Researcher: The target is the urease accessory protein UreE from Rhodobacterales: MTGEGPLMLDRILGQVDEEPWAEMLHALDHLGGLETVAIPEAEAGRKRIRLTTDRGRDCAIALPRAQKLTDGAVLYCRDGMAIVARIGGGARLRLVPHSLGDALRLGHWCGNLHWKVVFGEGWMDVILDGPEARYRDRLRDLATLARFDIG

The starting design is a 69-residue minibinder: GMTLEEVIRRLKRQYPFFNERVLLYLYLRFLEKNGIPEPSEESYRRLVERMRPIFEIVEKEEAEEEAAQ

The predicted pose of the binder on its target:
């Protein structure tokens, strides 16, 4: 039986904000087929990058040396799905509040800290603009004010 | 004129590596954005020309993968 290797992403097909890619990706997003890979800026120049999309898909990026990975690069487009790279918006910490009250308090304090956040159903992601340890130290303090898991 | 079904069948035949629902959505959105009330040979050709850069890239990748086997 064939093994389960990562999806290989070996070329840049286009850019997310250029037509006609913007129109194609809008369609795929509407139909639930748009995925992203978040790549820390420090890793964007590596020969191979193994990571997981925001939907849990295991991927390996291995571009020819002549190609430079850029933010918004479209890496895959087939079978009702596309994968887009996001660079420099990199690492995230997912916070999963235990209750509505915890979510309100957590959101308030993350705002006070001027953290960038992305909200979802029952969770929020903190966008890291610095060392992860600094954020985790602050989240330890916030854990005295709200109950949440870091996923 | 052409029916919507005929347009989508023709798109899928010409671009078999694309999902049919994606092709349908793209075409219907194209008609809406351009104020075109119903399918036609002209609107089909206009969509294909607009999306040609993407369609051709996917065709080239598939041909290269087949040749490499």
């Amino acid at each position: 039986m064939t093994g389960e290797g990562p999806l290989m992403l070996d070329r840049i097909l286009g850019q997310v904000d250029e037509e006609p890619w913007a129109e194609m990706l809008h369609a795929l997003d509407h139909l639930g087929g748009l995925e992203t890979v978040a790549i820390p800026e420090a890793e964007a120049g590596r020969k191979r990058i193994r990571l997981t999309t925001d939907r849990g898909r295991d991927c390996a990026i291995a571009l020819p040396r002549a190609q430079k990975l850029t933010d918004g690069a479209v890496l895959y487009c087939r079978d009702g799905m596309a994968i887009v790279a996001r660079i420099g918006g990199g690492a995230r910490l997912r916070l999963v509040p235990h209750s509505l009250g915890d979510a309100l308090r957590l959101g308030h304090w993350c705002g006070n800290l001027h953290w960038k956040v992305v909200f979802g159903e029952g969770w929020m992601d903190v966008i890291l603009d610095g060392p992860e340890a600094r954020y985790r130290d602050r989240l330890r303090d916030l854990a005295t004010l709200a109950r949440f898991d870091i996923g | 004129g052409m029916t919507l079904e005929e347009v989508i069948r023709r798109l899928k035949r010409q671009y078999p590596f694309f999902n049919e629902r994606v092709l349908l959505y793209l075409y219907l959105r194209f008609l809406e954005k351009n104020g075109i009330p119903e399918p036609s040979e002209e609107s089909y050709r206009r969509l294909v020309e607009r999306m040609r850069p993407i369609f051709e890239i996917v065709e080239k990748e598939e041909a290269e993968e087949e040749a490499a086997q």

Where does it sit?

Modeller: Binder helices 2 and 3 cover a largely helical stretch of the target from Pro20 to Leu31, and helix 3 also reaches target Arg11, Leu13 and Arg78. Nothing here is measured: structures and binding effects alike are computed.

Researcher: What happens with leucine in place of Tyr25 and tryptophan in place of Glu64 in the binder?

Modeller: Predicted affinity falls. Tyr25, on helix 2, hydrogen-bonds to target His26, and Glu64, on helix 3, pairs with target Arg11. Neither replacement can make the same bond, though the variant has no reliable pose to inspect.

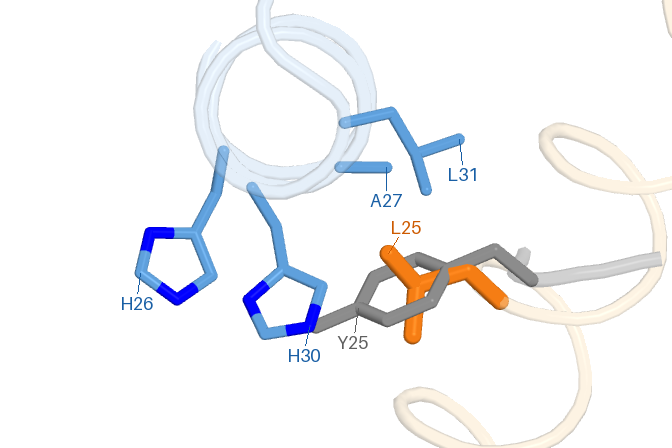
Leucine in place of Tyr25 near target His26, Ala27 and His30, with the old side chain gray, the new orange and target residues blue. In every panel, a dashed line is a polar contact in that particular model; the text counts only contacts that most of the models share.

Researcher: And phenylalanine in place of Asn19, with lysine in place of Arg21?

Modeller: This design is predicted to bind more weakly. The new ring in the loop rests against target Asp79 and Gly80, which asparagine only grazes, while either residue at 21 just brushes target Leu31. These contacts don't explain the loss.

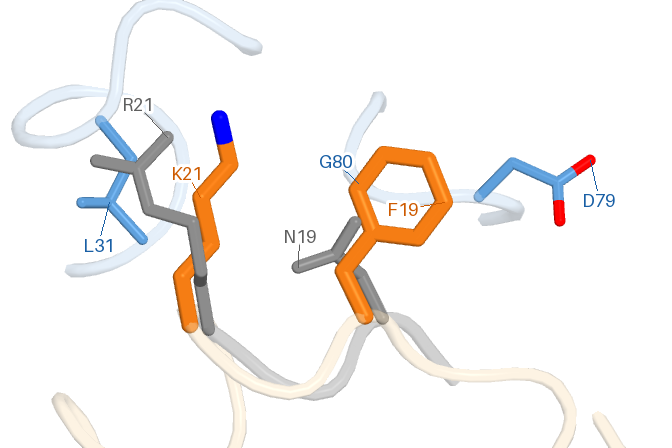
Phenylalanine in place of Asn19 and lysine in place of Arg21, with target Leu31, Asp79 and Gly80.

Researcher: Valine in place of Arg29, and arginine in place of Glu65?

Modeller: Predicted affinity is about unchanged, so the start remains the working design. Position 29 loses its hydrogen bond to target His26, and 65 trades a salt bridge with target Arg78 for contact between like charges. Packing by the long arginine may partly compensate.

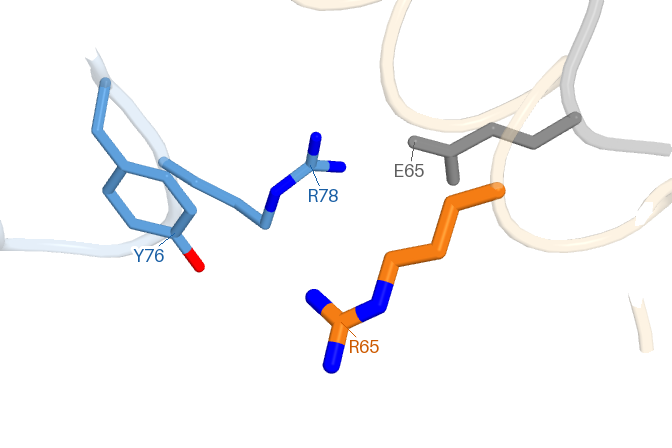
Arginine in place of Glu65, beside target Tyr76 and Arg78.

Researcher: What about methionine in place of Lys33 and tyrosine in place of Phe55?

Modeller: The calculation strongly disfavors them. The original residues only skim target Glu23 and Met24, respectively, and the variant cannot be placed with confidence, so the cause is unclear.

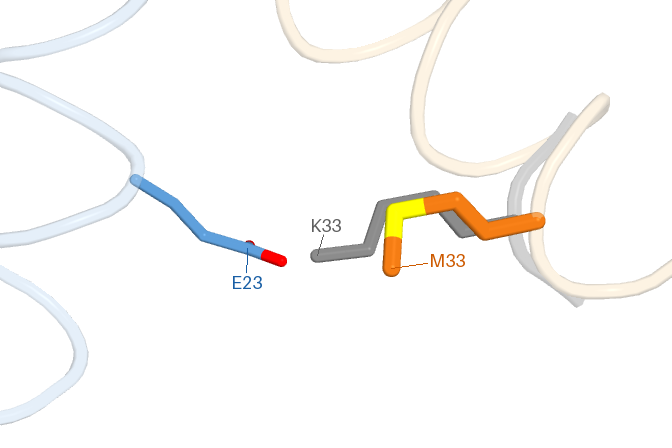
Methionine in place of Lys33, near target Glu23.

Researcher: Phenylalanine in place of Ile54, with aspartate in place of Glu62?

Modeller: Predicted affinity falls sharply. Ile54 nestles against target Pro20, Trp21 and Met24, while Glu62 pairs with target Arg78. The new pose is uncertain, but a ring may overcrowd that hydrophobic patch.

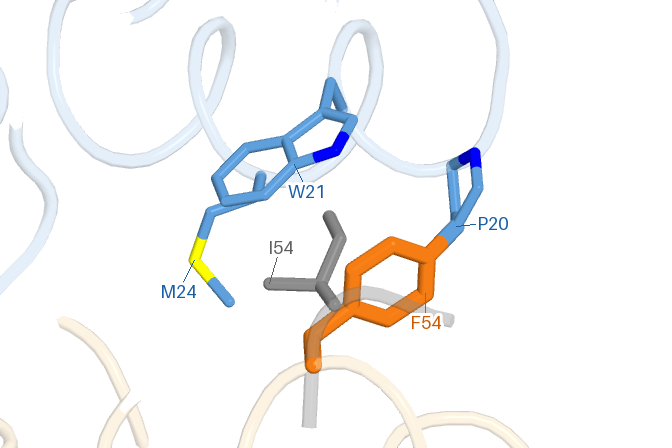
Phenylalanine in place of Ile54, with target Pro20, Trp21 and Met24.

Researcher: Tryptophan in place of Pro53, and isoleucine in place of Val58?

Modeller: They are expected to reduce affinity greatly. Pro53 lies against target Pro20, and Val58 grazes target Cys77. Both swaps add bulk to helix 3 and might hinder its approach, though no dependable pose shows this.

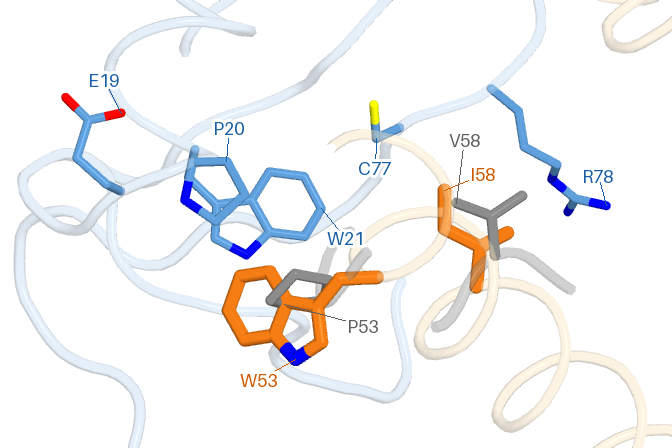
Tryptophan in place of Pro53 and isoleucine in place of Val58, near target Pro20 and Cys77.

Researcher: How about aspartate in place of Met51, with tryptophan in place of Glu64?

Modeller: That design is predicted to bind far more weakly. Met51 covers target Pro20 and Met24, a nonpolar surface where a charge is probably costly, and the salt bridge to target Arg11 is forfeited too. Its placement is unresolved.

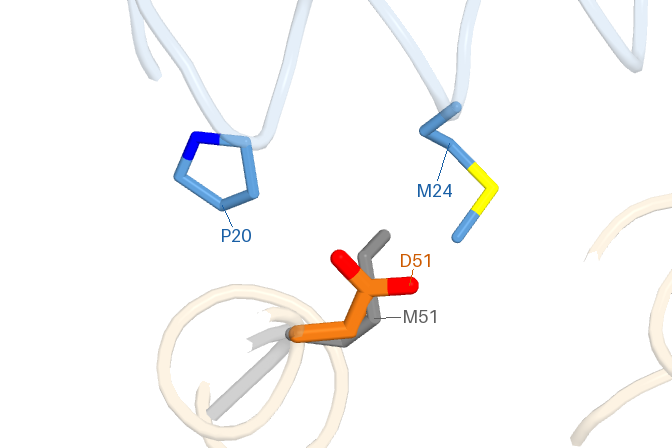
Aspartate in place of Met51, beside target Pro20 and Met24.

Researcher: Aspartate in place of Leu26, and methionine in place of Arg50?

Modeller: These swaps are predicted to weaken binding greatly. Leu26 sits against target Glu23, Met24 and Ala27, whereas Arg50 hardly reaches target Glu19 and Pro20. Aspartate could sacrifice packing and repel Glu23, but the pose is unreliable.

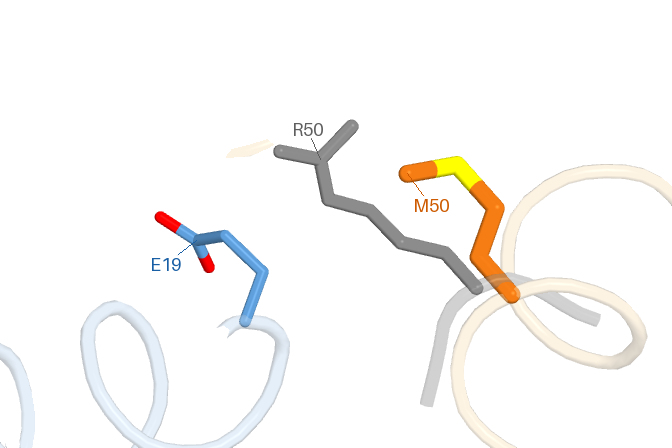
Methionine in place of Arg50 near target Glu19, with the variant overlaid on the working design's pose.

Researcher: Tyrosine in place of Phe17, with alanine in place of Glu62?

Modeller: Predicted affinity rises, and this becomes the working design. Alanine packs against target Arg78 where glutamate forms a salt bridge, suggesting that this charge is dispensable. Tyr17 stays marginal, but nearby binder Asn19 gains contact with target Asp79. Either swap could be responsible.

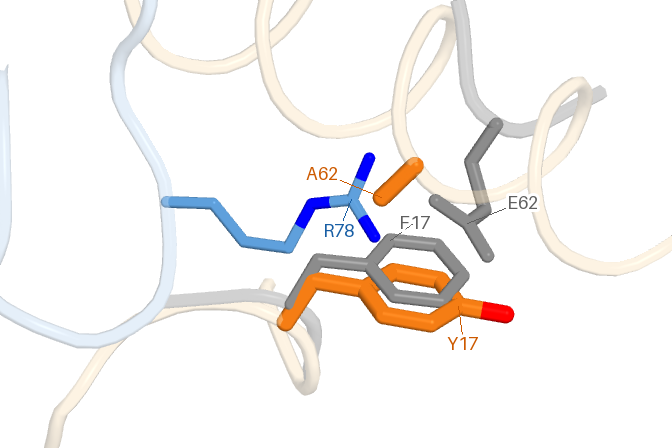
Alanine in place of Glu62 and tyrosine in place of Phe17, with target Arg78.

Researcher: From there, lysine in place of Phe18 and tyrosine in place of Ile54?

Modeller: The pair is heavily disfavored by the calculation. Both original residues contact target Met24. No trustworthy pose emerges, but charge at 18 and a large ring at 54 may each suit that nonpolar surface poorly.

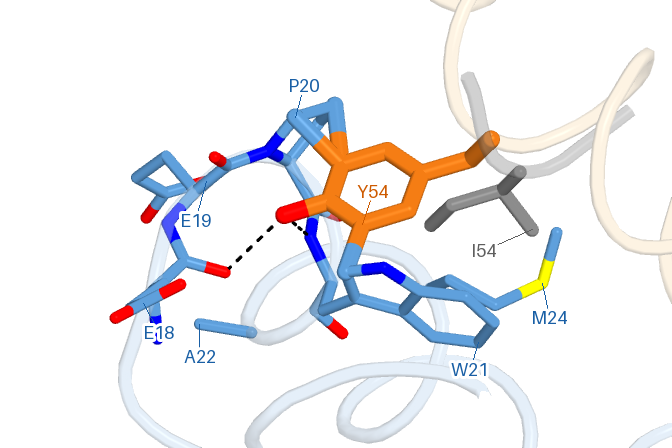
Tyrosine in place of Ile54, near target Pro20, Trp21 and Met24.

Researcher: Valine in place of Pro53, and isoleucine in place of Glu65?

Modeller: Predicted affinity drops steeply. The swaps replace a proline that touches target Pro20 and an acid that pairs with target Arg78. Since arginine at 65 was tolerated, lost charge alone seems insufficient, and the uncertain pose settles nothing.

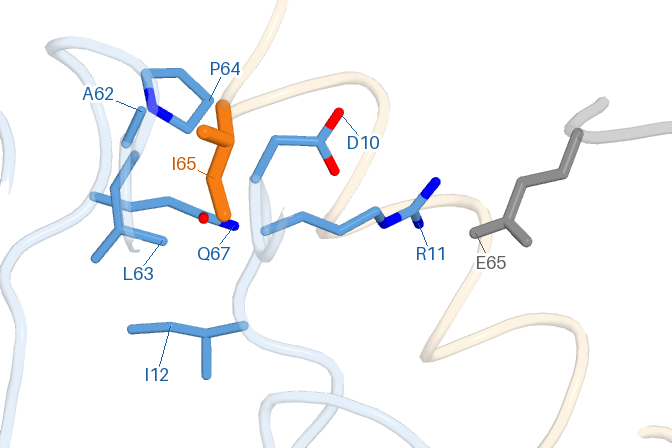
Isoleucine in place of Glu65, overlaid on the working design's pose, with target Asp10, Arg11 and Ile12.

Researcher: What of valine in place of Ile54, with leucine in place of Glu61?

Modeller: This design is predicted to bind much more tightly and becomes the working design. The smaller valine still meets target Pro20, Trp21 and Met24. Glu61 lies against target Arg11 and Leu13, whereas leucine meets target Tyr76, an aromatic partner suited to a nonpolar side chain. Binder Phe55 now packs against target Met24, and binder Glu66 pairs with target Arg78, although Asn19 loses its packing. Helix 3 may seat better, but neither swap is isolated.

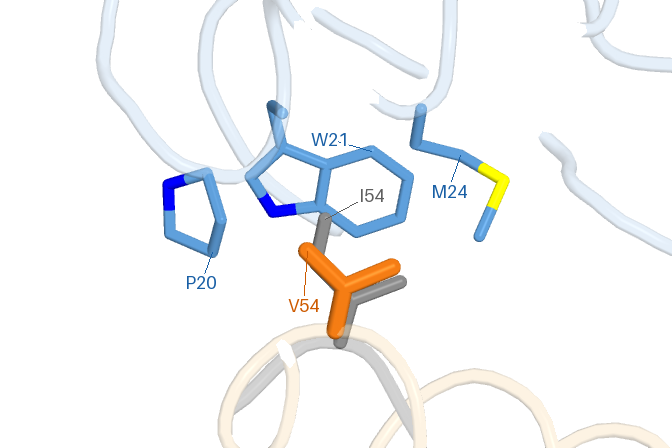
Valine in place of Ile54, with target Pro20, Trp21 and Met24.

Researcher: Glutamate in place of Leu26, and lysine in place of Arg29?

Modeller: They are expected to reduce affinity severely. Glutamate keeps leucine's contact with target Met24 and Ala27 but brings negative charge close to target Glu23, probably causing repulsion. Lysine finds no lasting partner, and the hydrogen bonds from binder positions 25 and 29 to target His26 disappear.

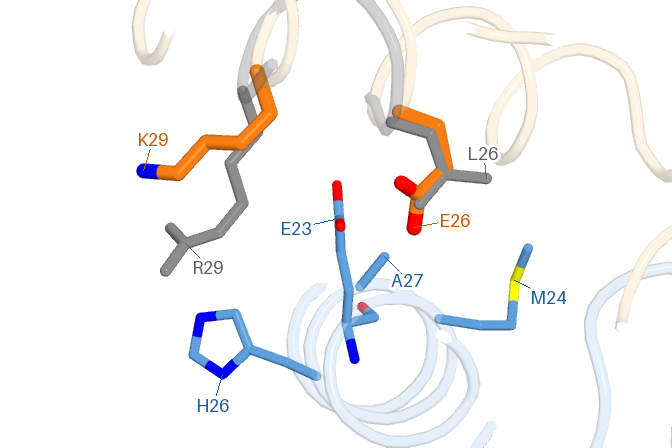
Glutamate in place of Leu26 and lysine in place of Arg29, with target Glu23, Met24, His26 and Ala27.

Researcher: Arginine in place of Val54, with aspartate in place of Glu65?

Modeller: Binding is predicted to weaken greatly. Arginine puts a long, charged chain where valine fits the hydrophobic patch. Glu65 now hydrogen-bonds to target Tyr76 besides pairing with target Arg78, and aspartate may fall short. Without a credible pose, both explanations are tentative.

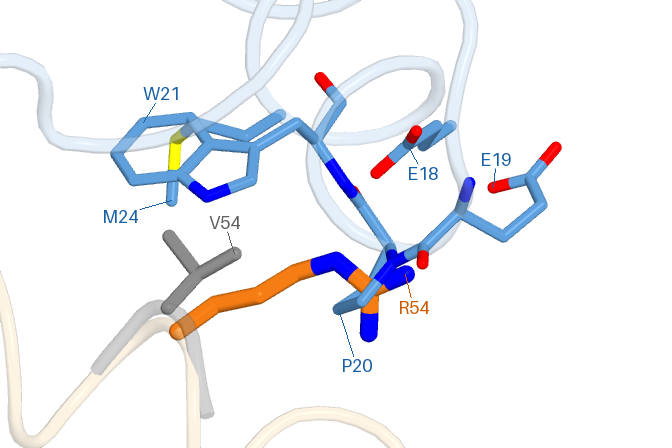
Arginine in place of Val54, overlaid on the working design's pose, near target Pro20, Trp21 and Met24.

Researcher: Phenylalanine in place of Tyr17, and aspartate in place of Glu66?

Modeller: The calculation favors this pair, and both swaps enter the working design. Tyr17 only brushes target Arg78, while the restored Phe17 forms a backbone-to-backbone hydrogen bond with target Asp79, perhaps through a shift in the loop. Asp66 keeps the salt bridge to target Arg78. Their contributions can't be separated.

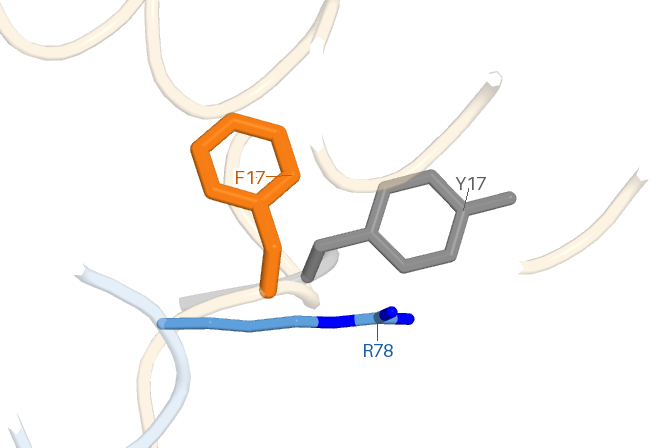
Phenylalanine in place of Tyr17, near target Arg78.

Researcher: Lysine in place of Arg21, with aspartate in place of Glu65?

Modeller: Predicted affinity falls a long way. Position 21 still just grazes target Leu31, but Asp65 loses both the hydrogen bond to target Tyr76 and the salt bridge to target Arg78. Binder Leu61 also leaves Tyr76 for target Arg11 and Leu13. The shorter acid is the likelier cause.

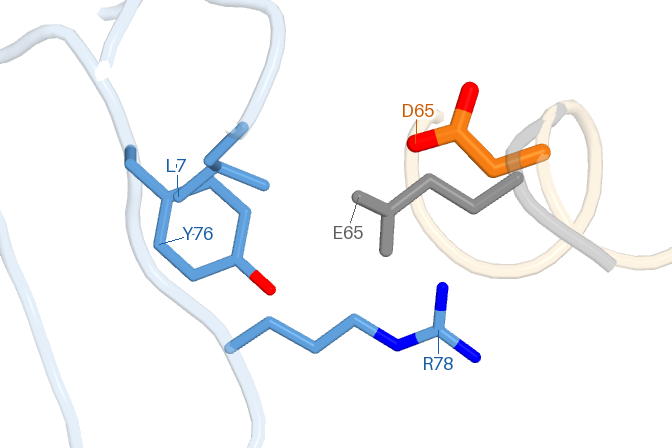
Aspartate in place of Glu65, with target Leu7, Tyr76 and Arg78.

Researcher: Which design ranks highest overall?

Modeller: The one differing from the start by Val54, Leu61, Ala62 and Asp66. It has a confidently modelled interface and is predicted to bind far more tightly than the start: GMTLEEVIRRLKRQYPFFNERVLLYLYLRFLEKNGIPEPSEESYRRLVERMRPVFEIVEKLAAEEDAAQ

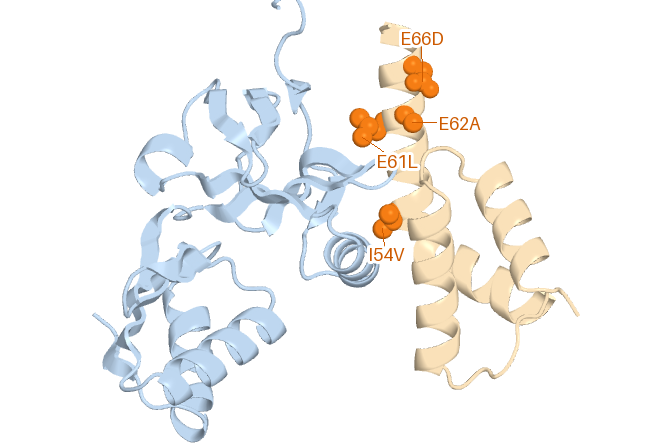
The whole final complex, with the target pale blue, the binder pale orange and side chains that differ from the start as orange spheres.

Researcher: So what does this target want from a binder?

Modeller: The predictions favor nonpolar cover around target Pro20, Trp21 and Met24, supplied by binder Phe18, Leu26, Met51, Pro53 and a compact residue such as valine at 54. Binder Tyr25 adds a ring that hydrogen-bonds to target His26. Around target Tyr76 and Arg78, they favor leucine at 61, alanine at 62, glutamate's reach at 65 and an acid at 66, while binder Glu64 pairs with target Arg11.

They disfavor designs with acids at 26 or 51, lysine at 18, bulky residues at 54 or 64, or aspartate or isoleucine at 65. Because the swaps come in pairs, each single-position preference remains an inference.